# Side-chain edits in an antibody Fv designed against small nuclear ribonucleoprotein E

Target, small nuclear ribonucleoprotein E from Mesangiospermae: MASTKVQRIMTQPINLIFRFLQSKARIQIWLFEQKDLRIEGRIIGFDEYMNLVLDEAEEINIKKDTRKSLGRILLKGDNITLMMNTGK

Starting Fv: VH: QVQLQQSGPRLVRPSQTLSLTCAISGDSLTSTLIAWSWIRQSPSRGLEWLGRTAYFDEWENDYAVSVKSRITVNPDTSRNQFTLQLNSVTPEDTALYYCARARIRDFAFYFDYWGQGTLVTVSS VL: QSALTQPASVSGSPGQSITISCTGTSSEVSDELIVTWYQQHPDKAPKVLLYYHSIRPSGVSSRFSGSKSGNTASLTISGLQAEDQADYHCSSDVNLRYTVFGGGTKLTVL

The two are predicted to dock like this:
């Protein structure tokens, strides 16, 4: 299904953030240069630099399979390497 | 510099469709973090948001509940303009109509550019 | 009914300070209320004065300032001038889907 249109209409990271906010999706975020910890939460606000306000946030230790409640946090956009919908 | 230029008829008969056009210069309909909106104003209701269209990898529309069954907002990328169509108008739809650009900045979503306004009268 | 409540009118004399309030009256608006203020002179489109309660765009006088306390935002105009006579509207966005406006406040400079 590759086409010239796919190259001209690249998914902008900020558009994905917008959709996650509107759908109230709970997302998992992978952090820059951090292999053991991830953040999970619901986006309730963002700015033009992809800084996020997350609600009901959790810190997830992948190695220990543990979670730590963080409440509402600001996550700087430059620390984000990947975002995915958890389906929850 | 962004400018929004409105056009369309100023008199519409009851039961007909009100159609207005907003032409954009200095920006693109598909700009990120931007929504293209219609807002109307009357002495009895003040400013009333009607609906918007926005491009977030595909076109998405949102409409006010009060007009949702009668409204369509259509983008036209080839002409860099967007339209309002409001069906089955009544005298209660008489108002000053604005198009406006909304943007996200500093965690806020607000209208930074407005068209000049079009006074539309709905009467027999 | 409007989800944002403003006084219908306010008046002041040149040189005075005045304040216009904007109160969220529904849970979807008053929870984490984020307010934008618009100034509208007669026969002209609204113009943004403040966004996110208190941030002034370039070109807006520092005589205009804003604050928020709970579900009420306030616009303050210091050193009132004749050209400040206008309508003032507050607004808030809901979940990036739709916008609500207050009923508007007519400021008269006496």
């Amino acid at each position: 299904m590759a086409s010239t249109k796919v190259q001209r209409i690249m998914t902008q990271p900020i558009n994905l953030i917008f959709r996650f906010l509107q759908s109230k999706a709970r997302i998992q975020i992978w952090l820059f240069e951090q292999k053991d910890l991830r953040i999970e939460g619901r986006i309730i606000g963002f700015d033009e630099y992809m800084n996020l306000v997350l609600d009901e946030a959790e810190e997830i230790n992948i190695k220990k399979d543990t979670r730590k409640s963080l409440g509402r946090i600001l996550l700087k956009g430059d620390n984000i390497t990947l975002m995915m919908n958890t389906g929850k | 510099q962004v400018q929004l230029q409105q056009s369309g008829p100023r008199l519409v008969r009851p039961s007909q469709t009100l159609s207005l056009t907003c032409a954009i210069s200095g920006d693109s309909l598909t700009s990120t973090l931007i929504a293209w909106s219609w807002i109307r104003q009357s002495p009895s209701r003040g400013l009333e948001w009607l609906g918007r269209t926005a491009y977030f990898d595909e076109w998405e529309n949102d409409y006010a509940v009060s007009v949702k069954s009668r409204i369509t907002v259509n983008p036209d990328t080839s002409r860099n303009q967007f339209t309002l169509q409001l069906n089955s108008v009544t005298p209660e739809d008489t108002a000053l109509y604005y198009c406006a650009r909304a943007r996200i900045r500093d965690f806020a979503f607000y209208f930074d550019y407005w068209g000049q306004g079009t006074l539309v009268t709905v009467s027999s | 009914q409007s989800a944002l409540t403003q006084p219908a009118s306010v008046s002041g004399s040149p040189g005075q300070s005045i304040t216009i309030s904007c109160t969220g009256t529904s849970s979807e608006v008053s929870d984490e209320l984020i307010v934008t203020w618009y100034q509208q002179h007669p026969d002209k489109a609204p113009k943004v004065l403040l966004y996110y309660h208190s941030i002034r765009p370039s070109g807006v006088s520092s005589r205009f300032s804003g604050s928020k306390s709970g579900n009420t935002a306030s616009l303050t105009i210091s050193g009132l001038q004749a050209e400040d006579q206008a309508d003032y509207h507050c607004s808030s966005d809901v979940n990036l889907r739709y916008t609500v406006f207050g009923g508007g406040t007519k400021l008269t400079v006496l």

Binder residues carry the prefix H: (heavy chain) or L: (light chain), and target residues have none. Numbering is sequential along each chain. All structures and binding effects described here were computed, not measured.

The site comprised a helical face (I14, N15, F18, R19, L21 and Q22) and neighbouring strands and loops, including I44 to E48, N51, V53, R72 and L74. In the starting model, CDR-H2 lay along the helix, CDR-H3 covered the strands around F46, and CDR-L3 touched both surfaces. Each variant was built on, and compared with, the best design so far, termed the parent sequence.

## 1. H:E58D and H:F107I

Predicted affinity after H:E58D and H:F107I was greatly reduced. H:E58 had formed a salt bridge with R19, while H:F107 had rested on G45, F46, D47, N51, V53 and L74. The variant could not be placed reliably, but a shorter acid and a smaller, branched hydrophobe may have fallen short of these partners.

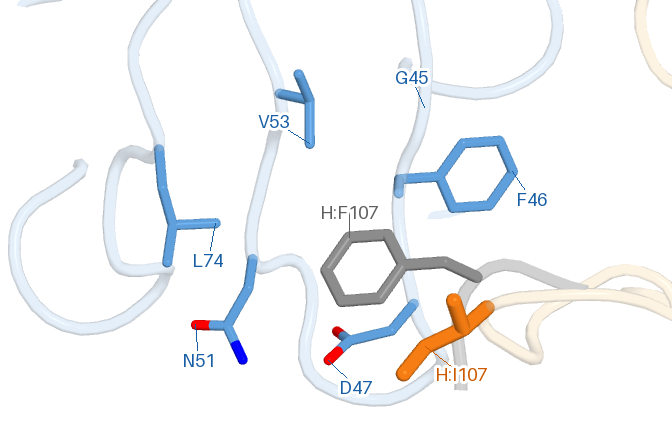
H:F107I overlaid on the parent pose near F46, V53 and L74, with the old side chain gray, the new one orange and target residues blue. Here and below, any dashes link polar atoms that lie close in one sampled model; some don't hold up in repeat predictions, and the text doesn't count them.

## 2. H:T32M and L:N95D

Following H:T32M and L:N95D, the complex showed impaired predicted binding. H:T32 had lacked a stable contact, whereas L:N95 had hydrogen-bonded to the Q22 backbone. No dependable pose emerged, although aspartate's lack of a side-chain hydrogen-bond donor offered a possible explanation.

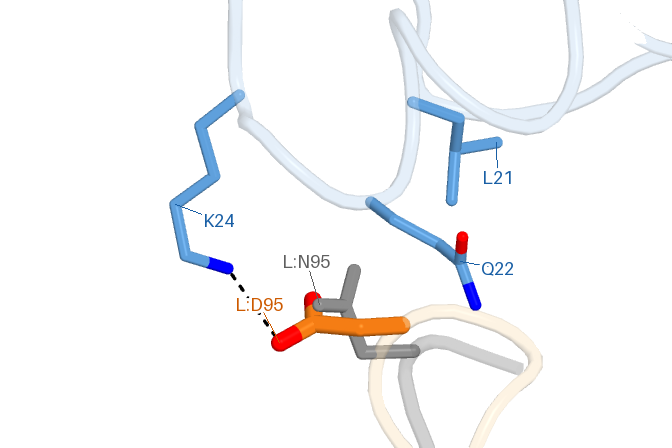
L:N95D beside L21, Q22 and K24.

## 3. H:D57G and L:L96D

The affinity of the H:D57G, L:L96D variant was predicted to sink far below that of the parent sequence. H:D57 had touched T11 and hydrogen-bonded to N15, and L:L96 had nestled against F18, L21 and F46. The new binding mode was uncertain. Removing one side chain and putting a charge among hydrophobic residues could both have been costly.

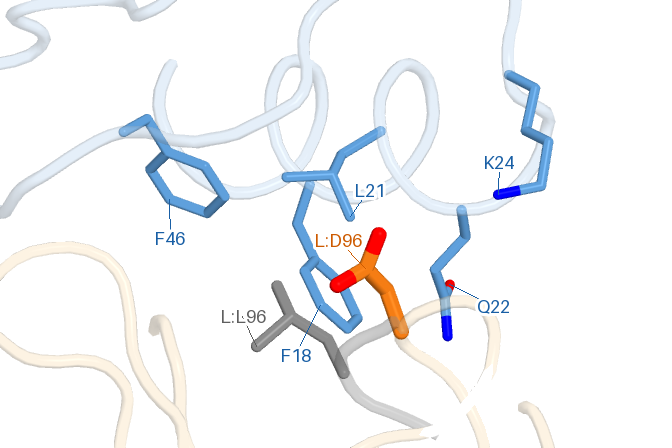
L:L96D with F18, L21, Q22 and F46.

## 4. H:F107E and L:E32I

Computed affinity after H:F107E and L:E32I was much lower. The edits replaced the ring covering the strands and removed the acid paired with R72, and the model settled on no reliable arrangement. Glutamate plausibly suited neither the hydrophobic V53 and L74 nor the acidic D47.

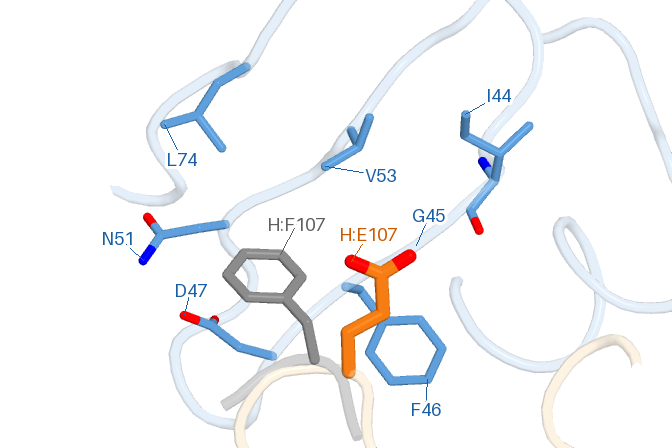
H:F107E superimposed on the parent pose beside F46, D47, V53 and L74.

## 5. H:D57Y and H:D106N

Following H:D57Y and H:D106N, modelled binding was severely impaired. H:D57 had hydrogen-bonded to N15, and H:D106 had bonded to E48 through its backbone despite their like charges. Neutralizing H:D106 should have eased repulsion, so the bulky tyrosine was the likelier cause, though there was no trustworthy pose to support this.

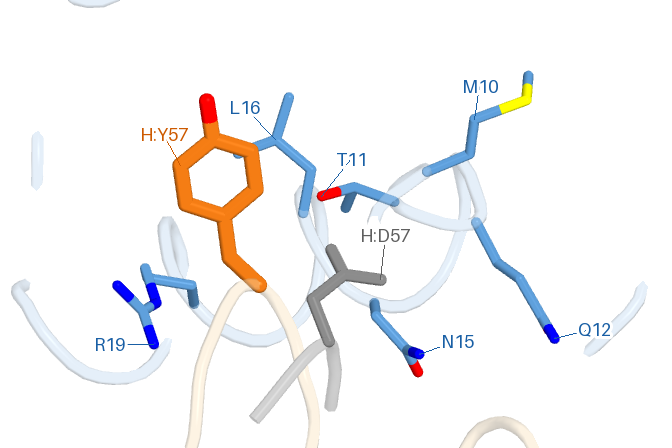
H:D57Y near T11, N15 and R19.

## 6. H:L33V and H:E60Y

The predicted affinity of the H:L33V, H:E60Y variant rose above that of the parent sequence. H:L33 had contacted I14, F46 and E48, of which valine retained E48. H:Y60 exchanged the salt bridge to R19 for a hydrogen bond and lay against N15, F18 and R19. Nearby, H:F56 and H:D57 lost hydrogen bonds to the helix while H:E58 gained one. Broader aromatic coverage may have outweighed the losses, but neither edit was tested alone. Both were carried forward.

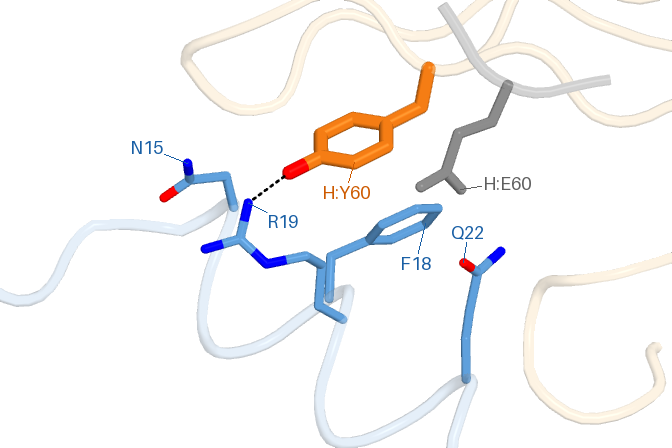
H:E60Y alongside N15, F18, R19 and Q22.

## 7. H:R52T, H:F56L and H:F107S

Expected affinity after H:R52T, H:F56L and H:F107S was sharply reduced. H:R52 had only grazed F18 and Q22, but H:F56 had covered I14, N15 and F18, and H:F107 the strands. The variant had no well-defined pose, perhaps because aromatic packing was withdrawn from both parts of the site.

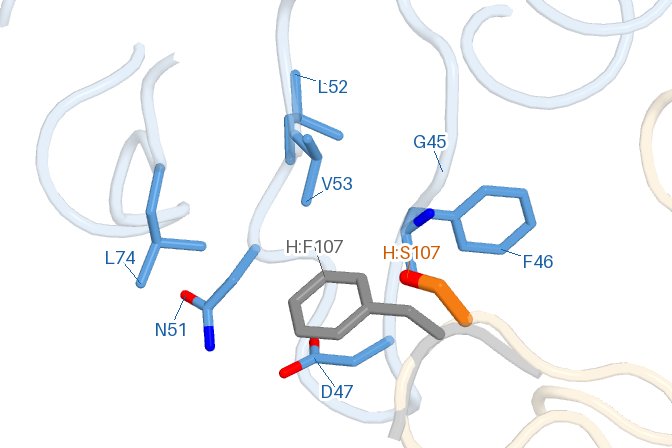
H:F107S laid onto the parent pose near F46, N51, V53 and L74.

## 8. H:E58Q and L:L96G

Following H:E58Q and L:L96G, the complex showed weaker predicted binding. H:Q58 hydrogen-bonded to N15 and R19 but gave up the salt bridge. L:G96 kept the backbone bond to Q22, with no side chain left to meet F18, L21 and F46. New contacts elsewhere, including H:F109 against F18, apparently did not compensate.

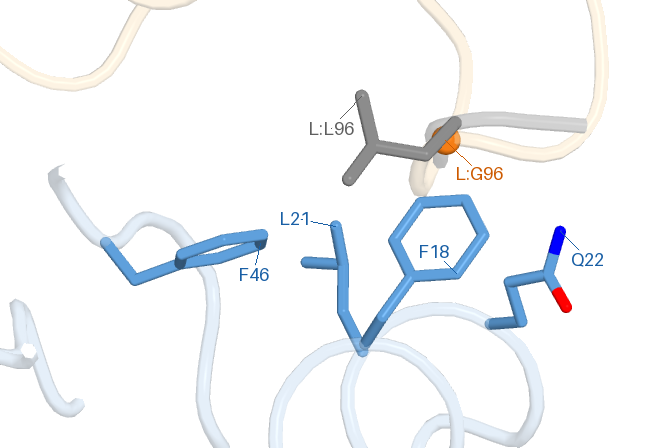
L:L96G facing F18, L21, Q22 and F46.

## 9. H:I104L and H:D106R

The affinity of the H:I104L, H:D106R variant was computed to exceed that of the parent sequence. H:L104 sat against F46 and D47, as isoleucine had. H:R106 preserved the backbone bond to E48 without placing an acid beside it, and H:R105 gained contact with E48. Relief of repulsion was a reasonable explanation, although the edits were not separated. Both entered the parent sequence.

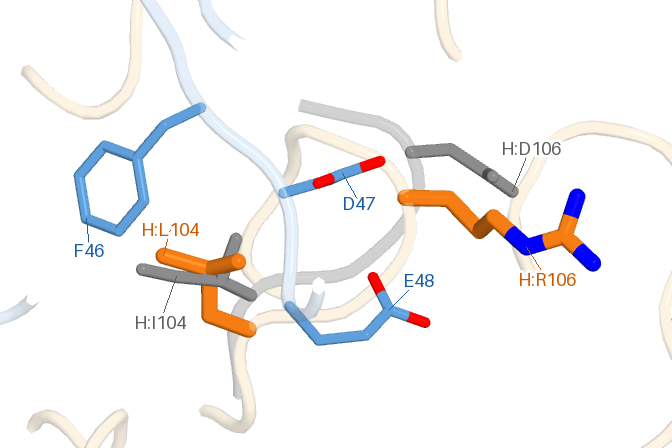
H:I104L and H:D106R with F46, D47 and E48.

## 10. L:E32F, L:D93N and L:L96Q

Predicted affinity after L:E32F, L:D93N and L:L96Q was improved. L:E32 had by now been resting against R72, whereas L:F32 met the hydrophobic V53. L:Q96 kept leucine's contacts with L21, G45 and F46 and added a hydrogen bond to the F46 backbone. Either change could have helped. Neither L:D93 nor L:N93 touched the target consistently, so contacts could not explain any contribution there. All three edits were retained.

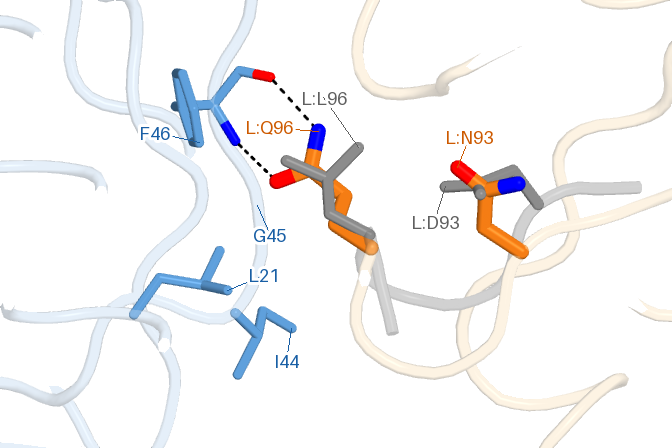
L:L96Q and L:D93N shown with L21, I44, G45 and F46.

## 11. H:F56N and H:Y60V

Following H:F56N and H:Y60V, computed binding was strongly impaired. Both rings had lain against F18. H:N56 touched I14 and N15, bonding to the latter through its backbone, while H:V60 lost F18 and Q22 and merely brushed N15. The smaller side chains probably left the helix poorly covered, even though H:F109 now reached F18.

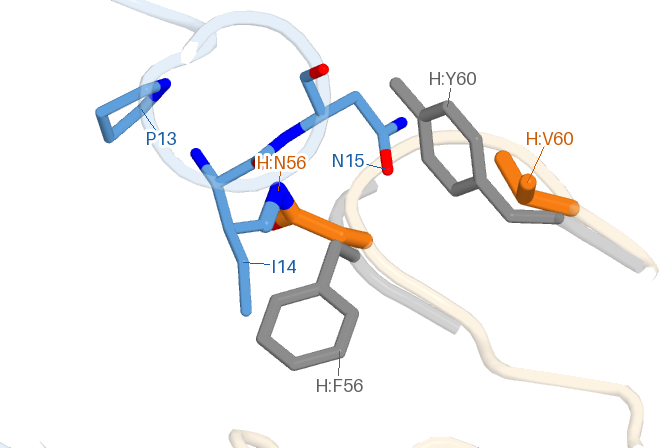
H:F56N and H:Y60V near P13, I14 and N15, with the parent binder laid onto the variant's pose.

## 12. H:R52K, H:F56M and H:E58Y

The modelled affinity of the H:R52K, H:F56M, H:E58Y variant fell below that of the parent sequence. H:K52 lost arginine's marginal contacts, and H:M56 still met N15 and F18. H:Y58 scarcely reached R19, and hydrogen bonds from H:D62 to Q22 and from L:R97 to the Q22 backbone disappeared. As in variant 8, loss of the R19 salt bridge may have contributed.

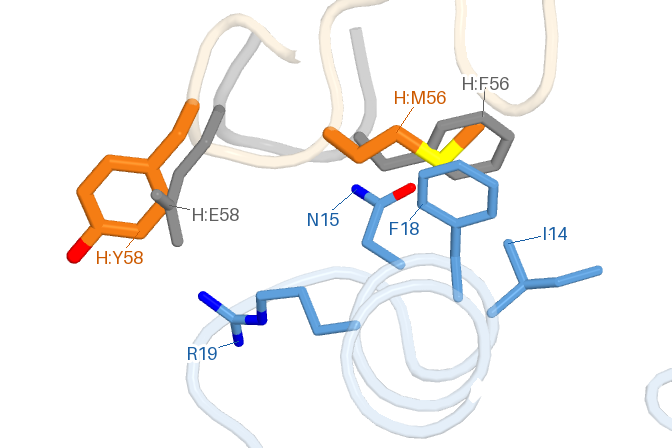
H:F56M and H:E58Y beside I14, N15, F18 and R19.

## 13. H:D57Y and H:L104F

Expected affinity after H:D57Y and H:L104F was greatly reduced. H:Y57 touched T11 but lost the hydrogen bond to it and the contact with N15. H:F104 extended beyond F46 and D47 to E48. The pose shifted and H:F56 left N15 and F18, suggesting that added bulk at one or both positions disturbed the fit.

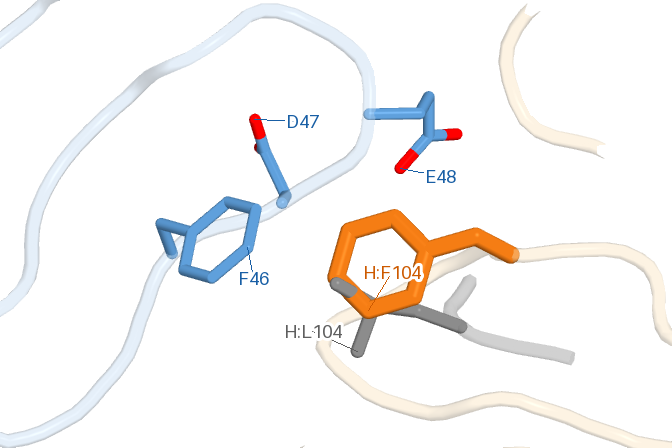
H:L104F next to F46, D47 and E48.

## 14. L:Q96E and L:R97S

Following L:Q96E and L:R97S, the complex showed far weaker predicted binding. L:E96 retained glutamine's contacts, including the bond to the F46 backbone, but brought a charge against L21 and F46. L:S97 only skimmed L21 and Q22, whereas arginine had hydrogen-bonded to the side chain and backbone of Q22. Desolvating the acid, losing those bonds, or both could account for the drop.

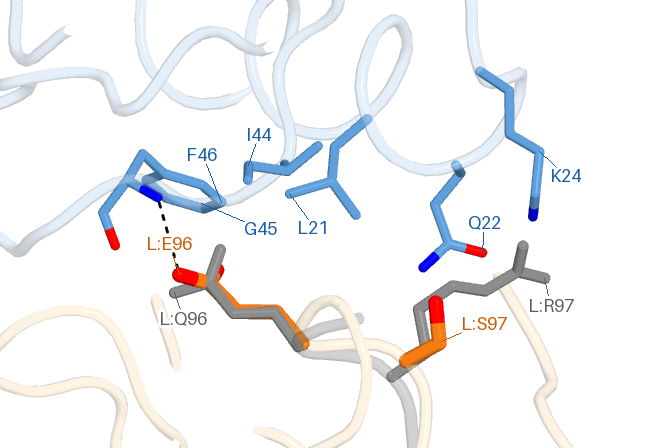
L:Q96E and L:R97S with L21, Q22, G45 and F46.

## 15. H:T32M and L:N95S

The predicted affinity of the H:T32M, L:N95S variant stayed about level with that of the parent sequence, which was kept. H:M32 gained a contact with Q12, and L:S95 remained peripheral, like the asparagine before it. H:D57 lost its bond to T11 and L:R97 approached the like-charged K24, possibly offsetting any gain. The tolerance of H:T32M here pointed to L:N95D as the liability in variant 2, albeit on a different background.

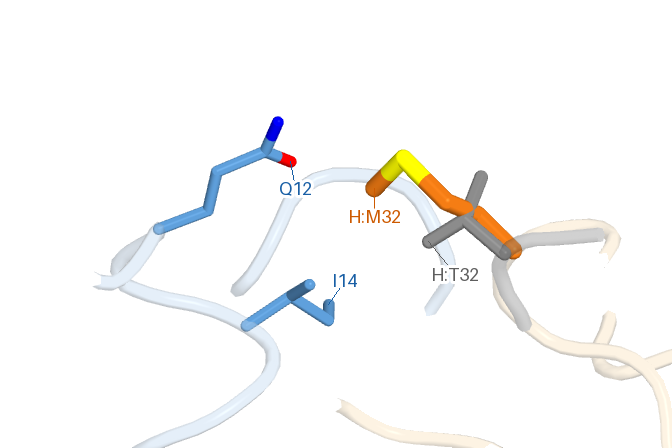
H:T32M near Q12 and I14.

## 16. H:D57N, H:F107N and L:D31Q

Computed affinity after H:D57N, H:F107N and L:D31Q was much reduced. H:N57 still touched N15 but no longer bonded to T11. H:N107 contacted F46 and hydrogen-bonded to its backbone, leaving the rest of the ring's footprint vacant. L:Q31 removed a like-charge pairing with D55 and hydrogen-bonded to R72, but forfeited the salt bridge there. Lost strand packing was a likely contributor, consistent with every other replacement of H:F107.

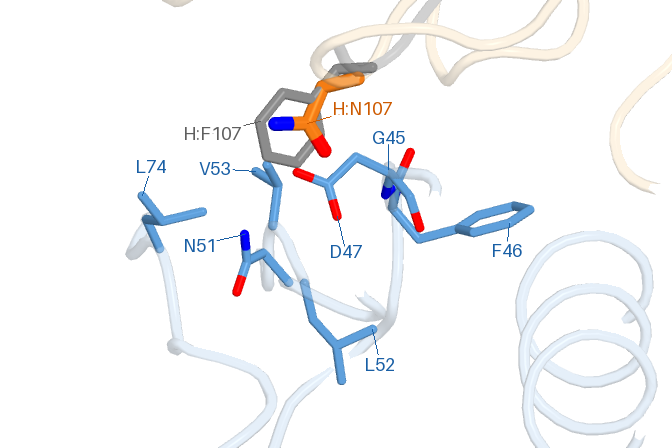
H:F107N with F46, N51, V53 and L74.

## Best design and interface preferences

Variant 10 was the best overall, with predicted binding far stronger than that of the start. It carried H:L33V, H:E60Y, H:I104L, H:D106R, L:E32F, L:D93N and L:L96Q.

Final Fv: VH: QVQLQQSGPRLVRPSQTLSLTCAISGDSLTSTVIAWSWIRQSPSRGLEWLGRTAYFDEWYNDYAVSVKSRITVNPDTSRNQFTLQLNSVTPEDTALYYCARARLRRFAFYFDYWGQGTLVTVSS VL: QSALTQPASVSGSPGQSITISCTGTSSEVSDFLIVTWYQQHPDKAPKVLLYYHSIRPSGVSSRFSGSKSGNTASLTISGLQAEDQADYHCSSNVNQRYTVFGGGTKLTVL

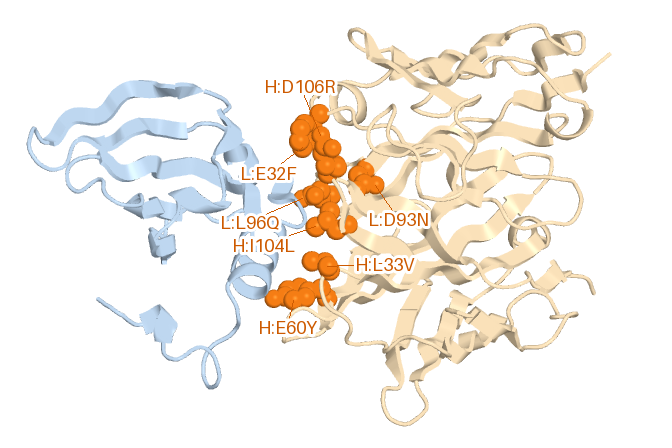
The final complex, with the target pale blue, the binder pale orange and side chains that differ from the start as orange spheres.

The final interface was modelled with confidence, but edits always came in groups, so preferences at single positions remain inferences.

On the strands, the predictions favored phenylalanine at H:107, spanning F46, V53 and L74, supported by leucine at H:104 and phenylalanine at L:32. Beside E48, they favored arginine over an acid at H:106. Along the helix, they favored aromatic rings at H:56 and H:60 against F18, a compact aspartate at H:57 near T11 and N15, and glutamate at H:58 to pair with R19. Between the two surfaces, they favored an uncharged side chain at L:96 long enough to reach L21 and F46, with glutamine adding a bond to the target backbone, and arginine at L:97 to hold Q22.

The changes to avoid were those that accompanied weaker predicted binding: removing the rings at H:56, H:60 or H:107, replacing the acids at H:57 or H:58, placing an aromatic ring at H:104, shortening L:R97, and introducing an acid at L:95 or L:96 or glycine at L:96.